Interviewer: The target is the tryptophan synthase alpha subunit from Providencia, possibly just one domain: MKITYRHEENQDIIELAYTILEKDNLRYALESVTRKADVEIKTYGFIFKRTIIIGQPDQIQIAGKALARRYSH

The starting binder is an antibody Fv, numbered sequentially along each chain: VH: QVQLVQSGAEVKKPGASVKVSCKGSGYTFTGYPIHWVRQAPGQRLEWIGEIGIYRFGFKYNQKFKGRVTLTVDISASTAYMELSSLRSEDTAVYYCARNHIAYSSSGSLEIWGQGTLVTVSS VL: DVVMTQSPLSLPVTPGEPASISCRSSQSLLRSNGKNYLNWYLQKPGQSPQLLIYGASNRVSGVPDRFSGSGSGTDFTLKISRVEAEDVGVYYCMQSANRQSTFGQGTKVEIK

This is the structural model for those sequences.
């Protein structure tokens, strides 16, 4: 899995590039993100998936921590 | 042996981007965040940001807002720092570094890469 | 931003004599867990920085015992009991207590 963090002018972005084999672990992590942070989440692709998490800098920091905790387990 | 190995020196023009790689070996890569630090000639060390997997998330220096992209490729045990819209004052040695203790947020940077010179010609 | 201020910025020393470097932060580095998030580094000429002290006072394994760190909150000190020729370089304090880590200006230690 590849994790990219970008700082943009009006918003921050987390991008996850992963395969369908990682889908179930990532699904639980994204559910945790949704509970803890006010962010938009968009997922693209089929076998090779890409999930984009978009929000304000403070919310993206919360999302990143929630994602890191859930994904490691 | 625990080490961080960085990509080679780069020469760029103003307005371009640079992407520096940092490959970790000899340890559990996901157990430690990767920090990025730069040093312009004759200047102090300047922290750019950090990105981690387990318990860490990410942080960045607001000075670089809109210009810094941090990436971790877990399968390759490699971190990347991309700096866009380069200026002459971005000429520096860029380091990656790793925490002293596994699964810690202490920011005590024990393992350092060899550094990557980025020269932005004006 | 947390501002880190080192003193002195230049420190010429005679081998065998003690040296002392001060580091002050604009905000407390003592977190609620009772730990100070202050680190000391030495950058020898032409080298990457090396960690000497973490948590204000904890010596990294392999660092000689002539190096000691002290202080808490906003005022910190690095001491070298007897300076050796190999100790020359630039010493940096670094805080990691806050959202953004910051370094001091550096203290250049050199032989008189």
């Amino acid at each position: 899995m590849k994790i990219t963090y970008r700082h943009e002018e009006n918003q921050d972005i987390i991008e996850l590039a992963y395969t369908i084999l990682e889908k179930d672990n990532l699904r639980y992590a994204l559910e945790s993100v949704t509970r803890k942070a006010d962010v938009e989440i968009k997922t693209y692709g089929f076998i090779f998936k890409r999930t984009i998490i978009i929000g304000q800098p403070d919310q993206i920091q919360i999302a990143g921590k929630a994602l890191a905790r859930r994904y490691s387990h | 042996q625990v080490q961080l190995v960085q990509s080679g020196a780069e020469v760029k023009k103003p307005g371009a981007s640079v992407k520096v790689s940092c490959k970790g070996s000899g340890y559990t890569f996901t157990g430690y965040p990767i920090h990025w630090v730069r040093q312009a000639p004759g200047q102090r060390l300047e922290w750019i940001g950090e990105i981690g997997i387990y318990r860490f998330g990410f942080k960045y220096n607001q000075k670089f807002k809109g210009r810094v992209t941090l990436t971790v490729d877990i399968s390759a045990s490699t971190a990347y720092m991309e700096l866009s819209s380069l200026r002459s004052e971005d000429t520096a040695v860029y380091y990656c570094a790793r925490n002293h203790i596994a699964y810690s947020s202490s920011g005590s940077l024990e393992i350092w890469g060899q550094g990557t010179l980025v020269t932005v010609s004006s | 931003d947390v501002v880190m201020t080192q003193s002195p910025l230049s420190l010429p020393v005679t081998p065998g004599e003690p040296a002392s470097i001060s580091c002050r932060s604009s905000q407390s580095l003592l977190r609620s867990n009772g730990k100070n998030y202050l680190n000391w580094y030495l950058q020898k000429p032409g080298q990457s920085p090396q960690l000497l002290i973490y948590g204000a006072s904890n010596r990294v394994s392999g660092v000689p015992d002539r190096f000691s760190g002290s202080g808490s909150g906003t005022d910190f000190t690095l001491k070298i009991s007897r300076v050796e020729a190999e100790d020359v370089g630039v010493y940096y304090c670094m805080q990691s207590a806050n959202r953004q880590s910051t370094f001091g200006q550096g203290t250049k230690v050199e032989i008189k």

Where do they meet?

Designer: Heavy-chain framework residues L70, V72 and I74 form backbone hydrogen bonds with target Y5, I3 and M1, like neighbouring strands in a sheet. In CDR-H2, heavy-chain F58 rests against target Y5, I14, I60 and G64. All structures and outcomes here are computed predictions, untested by experiment.

Interviewer: Heavy-chain Y54 lies against target S72, while heavy-chain Y103 has no lasting contact. Do Y54→N and Y103→H cost us any binding?

Designer: No, predicted binding gains, and this becomes the working design. Heavy-chain N54 still meets target S72, and heavy-chain F58 picks up target I3. A small polar side chain may suffice beside serine, but neither substitution can be credited alone.

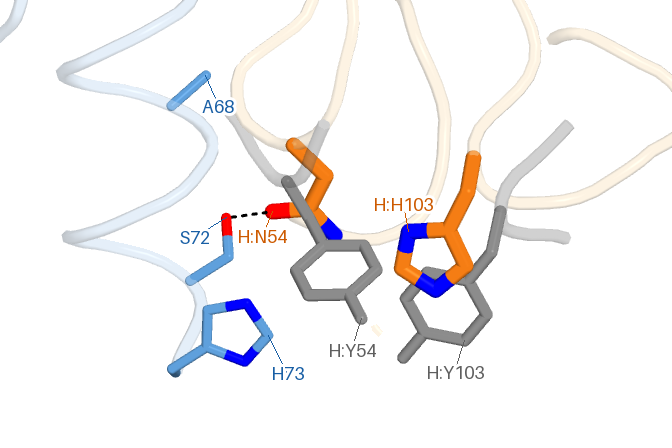
Heavy-chain Y54→N and Y103→H, with old side chains gray, new ones orange, and target A68, S72 and H73 blue. These views use one predicted model apiece and draw its polar contacts as dashes; the text counts only contacts that most of the models share.

Interviewer: Heavy-chain F56 grazes target Q61, heavy-chain G57 grazes target G64, and heavy-chain H100 has no stable contact. Do F56→Y, G57→S and H100→Y give the target a stronger partner?

Designer: Yes, a stronger one is predicted, and all three carry forward. Heavy-chain Y56 settles against target Y5, Q61, G64 and K65. Heavy-chain S57 brushes target Y5, which heavy-chain I51 and I53 now also contact, while heavy-chain F58 trades target I3 and I14 for R6. The new tyrosine at 56 plausibly helps by spanning the target's strand and helix, though its effect isn't isolated.

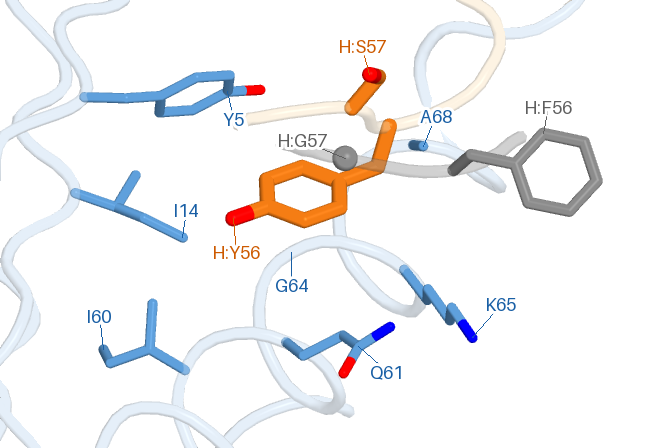
Heavy-chain F56→Y and G57→S with target Y5, Q61, G64 and K65.

Interviewer: Heavy-chain I53 touches target I3 and Y5, and heavy-chain Y56 spans strand and helix. What happens with I53→L and Y56→D?

Designer: Predicted binding deteriorates sharply, so neither is kept. No reliable bound arrangement emerges. Replacing a broad ring with a short acid could be responsible, but there are no contacts to judge by.

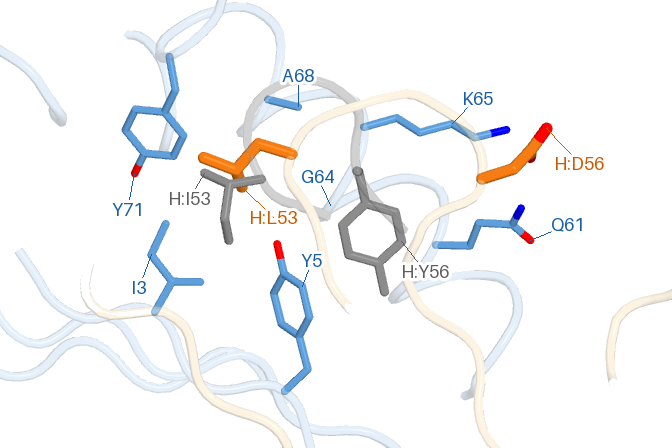
Heavy-chain Y56→D and I53→L, overlaid on the earlier pose, with target I3, Y5, Q61 and K65.

Interviewer: Heavy-chain I51 contacts target Y5, and heavy-chain N54 now only skims target A68, Y71 and S72. Is there a cost to I51→M with N54→Y?

Designer: No cost; modelled binding roughly holds, and the working design stays as it is. Heavy-chain M51 reaches both target I3 and Y5, but heavy-chain I53 loses target Y5, and the restored tyrosine just brushes target A68. Gains and losses may cancel.

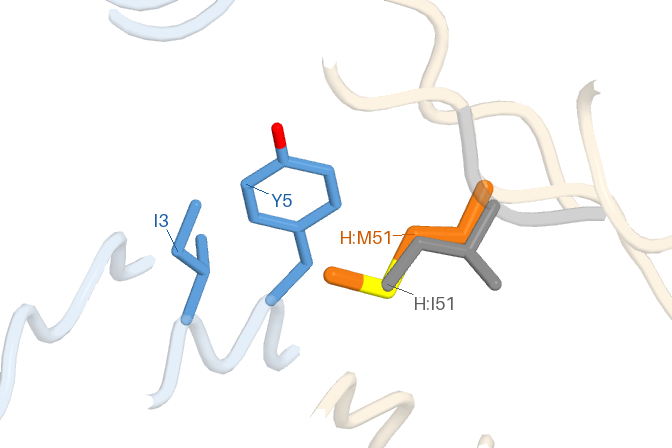
Heavy-chain I51→M with target I3 and Y5.

Interviewer: Heavy-chain I53 sits against target I3 and Y5, while heavy-chain S105 has no consistent contact. Do I53→L and S105→D make a stronger partner?

Designer: Yes, the prediction is stronger, and both enter the working design. Heavy-chain L53 keeps those contacts and adds target Y71, which heavy-chain I74 also meets. Heavy-chain N54 gains a hydrogen bond to target S72, and heavy-chain Y56 reaches target I14. Leucine branches farther from the backbone than isoleucine and may fit this hydrophobic patch better, although heavy-chain D105 could contribute without touching. This also points to Y56→D as the earlier problem.

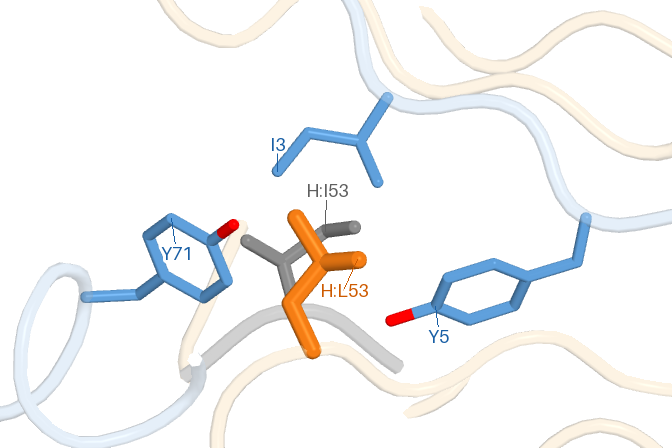
Heavy-chain I53→L with target I3, Y5 and Y71.

Interviewer: Heavy-chain S57 lightly touches target Y5, and light-chain A97 has no regular contact. What happens when the binder carries S57→G and A97→L?

Designer: Binding is expected to deteriorate greatly, so both are dropped. Neither new residue holds the target. Heavy-chain L53 and Y56 lose target Y5, and the hydrogen bond to target S72 disappears. Glycine's flexibility may loosen the loop, but the light-chain substitution could also matter.

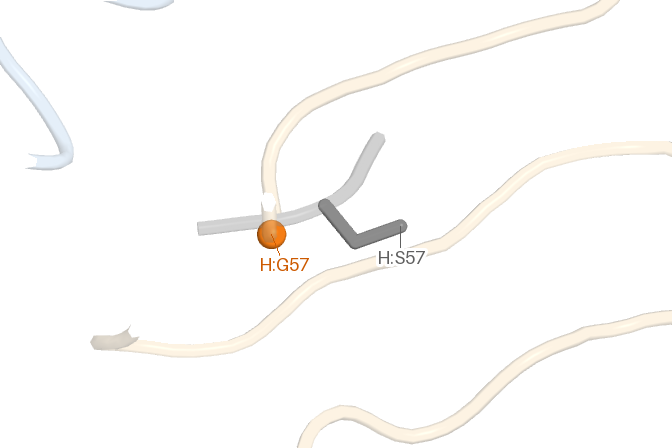
Heavy-chain S57→G, with no target residue near enough to show.

Interviewer: Heavy-chain Y56 contacts target Y5, I14, Q61, G64 and K65, whereas heavy-chain N99 has no lasting contact. Do Y56→D and N99→T cost us anything?

Designer: Yes, much of the predicted binding is lost, and the working design stands. Heavy-chain D56 forms a salt bridge with target K65, but the ring's other contacts vanish, and heavy-chain I51 and L53 release target Y5. One charge pair apparently cannot replace that packing.

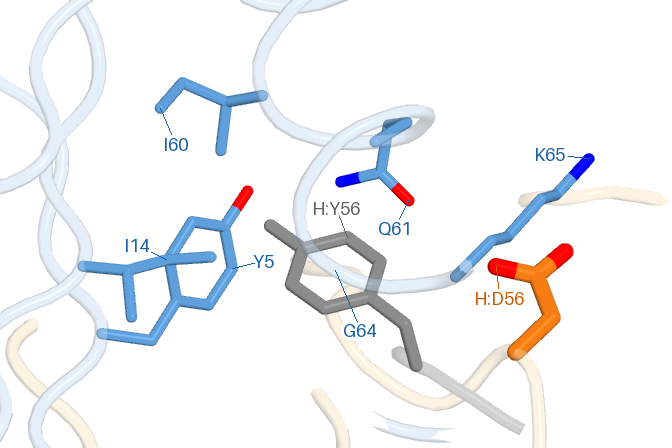
Heavy-chain Y56→D with target Y5, I14, Q61, G64 and K65.

Interviewer: Take heavy-chain P33→G, Y56→D and S106→D, where only the tyrosine steadily touches the target, across strand and helix. Is this variant a stronger partner?

Designer: No, it is predicted to be far weaker and is set aside. The salt bridge to target K65 forms, but the binder shifts, with heavy-chain F58 leaving target R6 for I3 and I14. Losing the tyrosine is the likeliest cause, perhaps compounded by exchanging rigid proline for glycine.

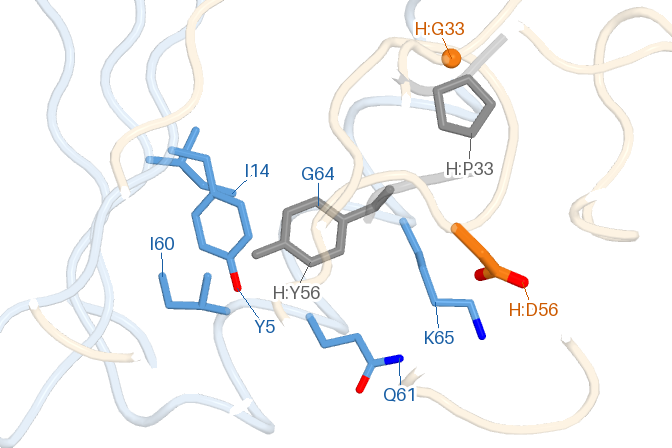
Heavy-chain Y56→D and P33→G with target Y5, I14 and K65.

Interviewer: Heavy-chain Y56 and S57 both border target Y5, while light-chain N98 has no stable contact. How does binding respond to Y56→D, S57→G and N98→G?

Designer: It falls steeply in the prediction, so none is retained. Heavy-chain D56 pairs with target K65, but heavy-chain L53 loses target Y5, and the hydrogen bond to target S72 goes. These recurring losses suggest that the loop's contacts depend on one another.

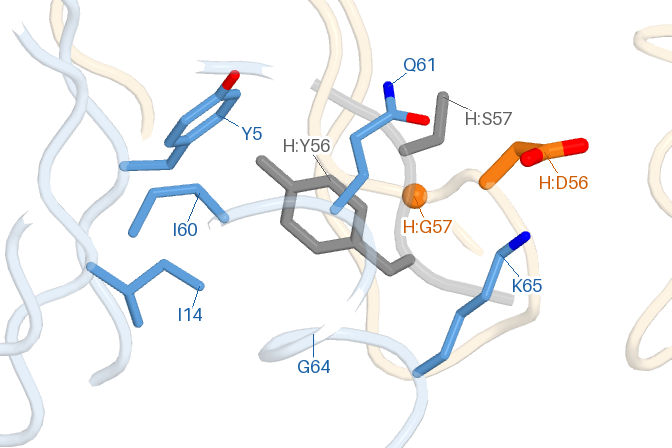
Heavy-chain Y56→D and S57→G with target Y5, Q61 and K65.

Interviewer: Light-chain V60, A97 and N98 make no persistent target contact. Do V60→A, A97→L and N98→G cost any binding?

Designer: Yes, the computed loss is large, and the variant is discarded. The new residues also stay off the target, and the only contact lost is between heavy-chain Y56 and target I14. The contacts don't explain so large a drop. It does caution against blaming heavy-chain S57→G alone when these substitutions accompany it.

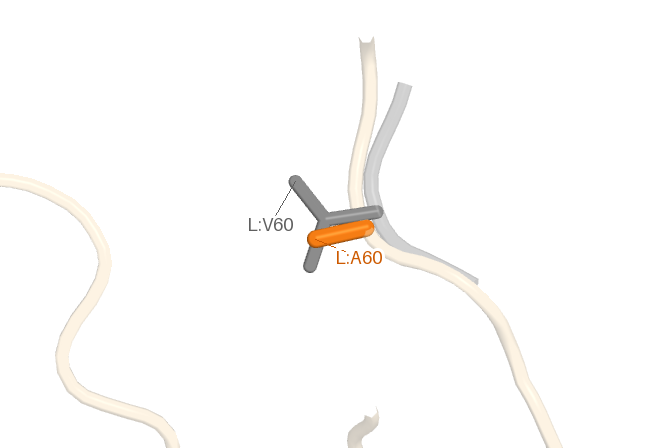
Light-chain V60→A, with the old binder overlaid on the new pose and no target residue near enough to show.

Interviewer: Now combine heavy-chain Y56→D and S106→D with light-chain A97→L. Of the old residues, only the tyrosine engages the target, around Y5 and the helix. Does that give a stronger partner?

Designer: No, a much weaker one is expected, leaving the working design unchanged. The salt bridge to target K65 appears, while heavy-chain L53, N54 and F58 lose their respective interactions with target Y5, S72 and R6. The missing ring again seems a likely contributor.

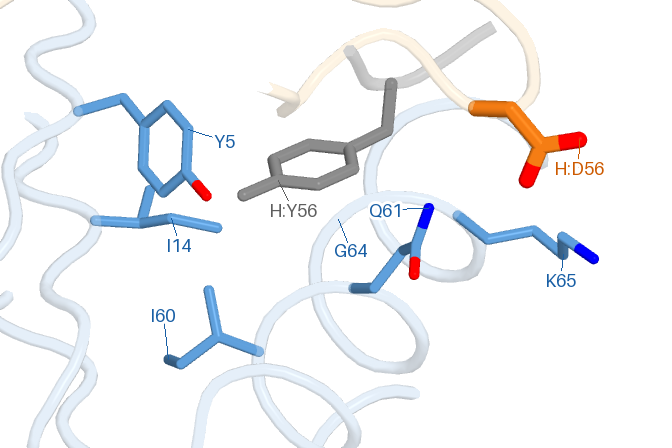
Heavy-chain Y56→D with target Y5, I14, I60 and K65.

Interviewer: What happens with heavy-chain Y56→D and L109→M, replacing that same bridging tyrosine and a leucine without regular target contact?

Designer: Predicted binding deteriorates badly, and neither carries forward. The binder has no dependable placement, so contacts can't be read, but the result matches every other variant with this aspartate.

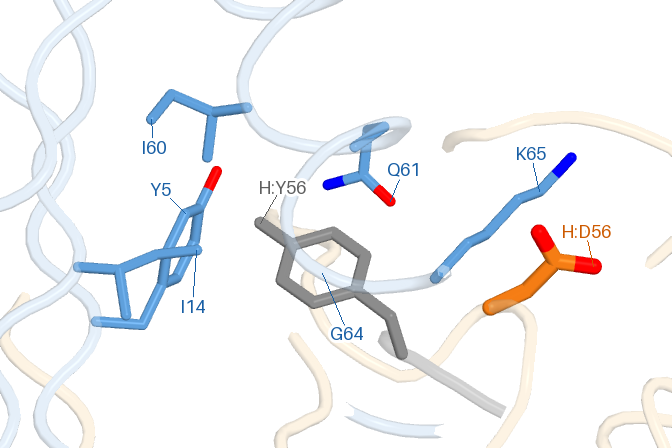
Heavy-chain Y56→D with target Y5, Q61, G64 and K65.

Interviewer: Heavy-chain G52 skims target Y5, and heavy-chain F58 lies against target Y5 and R6. Do we give up binding with G52→A and F58→I?

Designer: Yes, a great deal by prediction, so both are rejected. The bound geometry is uncertain. Alanine may crowd a tight spot, or branched isoleucine may be a poor replacement for a flat ring; this variant can't separate the two.

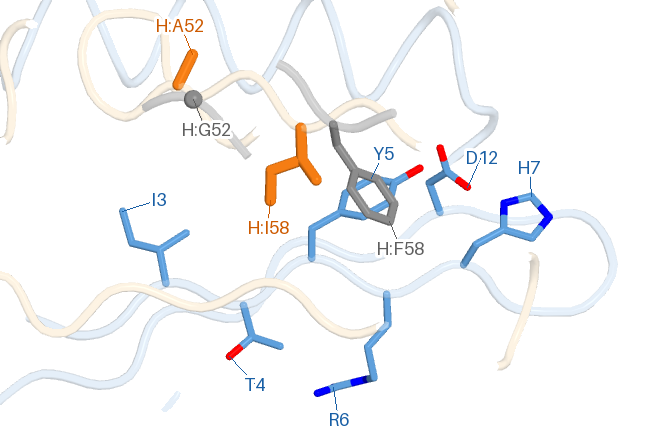
Heavy-chain F58→I and G52→A with target I3, Y5, R6 and H7.

Interviewer: Heavy-chain L53 contacts target I3, Y5 and Y71, with heavy-chain S57 and F58 also beside target Y5. Would L53→Y, S57→T and F58→I beat the working design as a partner?

Designer: No, the modelled partner is far weaker and isn't adopted. No convincing pose emerges here either. Sharing F58→I with the previous variant suggests that ring matters, though extra bulk at heavy-chain 53 or 57 could also hurt.

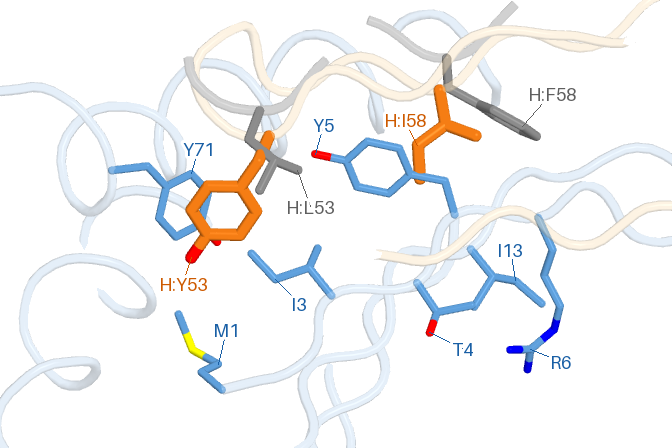
Heavy-chain L53→Y and F58→I, overlaid on the earlier pose, with target I3, Y5, R6 and Y71.

Interviewer: Heavy-chain Y56 stretches between target Y5 and K65, and heavy-chain S57 grazes target Y5. What becomes of binding with Y56→E and S57→G?

Designer: It is predicted to deteriorate severely, so the working design remains. The pose moves, heavy-chain E56 only brushes target Q61 and K65, and heavy-chain I51 and L53 lose target Y5. A longer acid seems no substitute for the ring either, at least beside glycine.

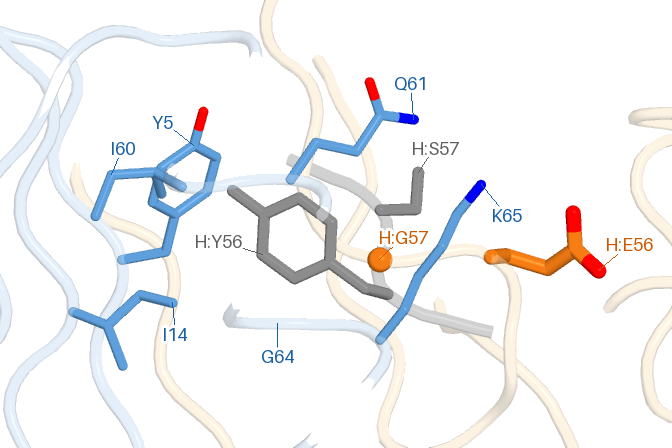
Heavy-chain Y56→E and S57→G with target Y5, Q61 and K65.

Interviewer: Which design comes out best overall?

Designer: The one carrying heavy-chain I53→L, Y54→N, F56→Y, G57→S, H100→Y, Y103→H and S105→D. Its predicted binding is far better than the starting design's, with moderate confidence in the interface. Its sequence is: VH: QVQLVQSGAEVKKPGASVKVSCKGSGYTFTGYPIHWVRQAPGQRLEWIGEIGLNRYSFKYNQKFKGRVTLTVDISASTAYMELSSLRSEDTAVYYCARNYIAHSDSGSLEIWGQGTLVTVSS VL: DVVMTQSPLSLPVTPGEPASISCRSSQSLLRSNGKNYLNWYLQKPGQSPQLLIYGASNRVSGVPDRFSGSGSGTDFTLKISRVEAEDVGVYYCMQSANRQSTFGQGTKVEIK

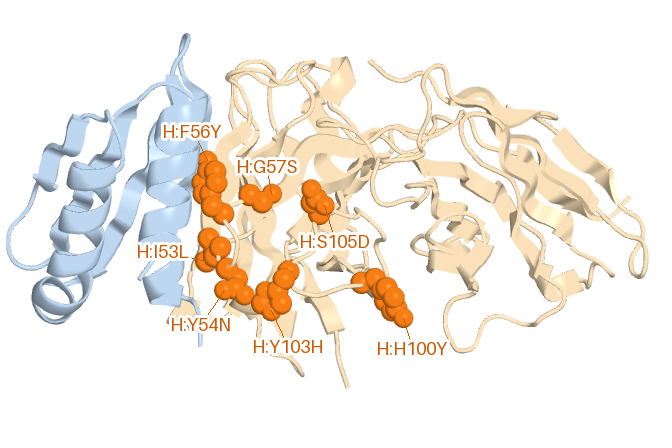
The whole final complex, with the target pale blue, the binder pale orange and side chains that differ from the start as orange spheres.

Interviewer: So what does this target want from a binder?

Designer: The predictions favor backbone pairing of heavy-chain L70, V72 and I74 along the target's N-terminal segment, with CDR-H2 gathered around target Y5. That means hydrophobic side chains at heavy-chain 51 and 53, with leucine at 53 reaching target Y71, and aromatic rings at heavy-chain 56 and 58, with tyrosine at 56 linking strand to helix. Small polar residues complete the loop: heavy-chain N54 hydrogen bonds to target S72, and heavy-chain S57 may steady the backbone.

They disfavor variants with an acid at heavy-chain 56, despite nearby target K65, glycine at heavy-chain 57 or isoleucine at heavy-chain 58. The combined light-chain substitutions at 60, 97 and 98 also fare poorly without touching the target. Because every variant changes several residues, each single-position preference remains an inference.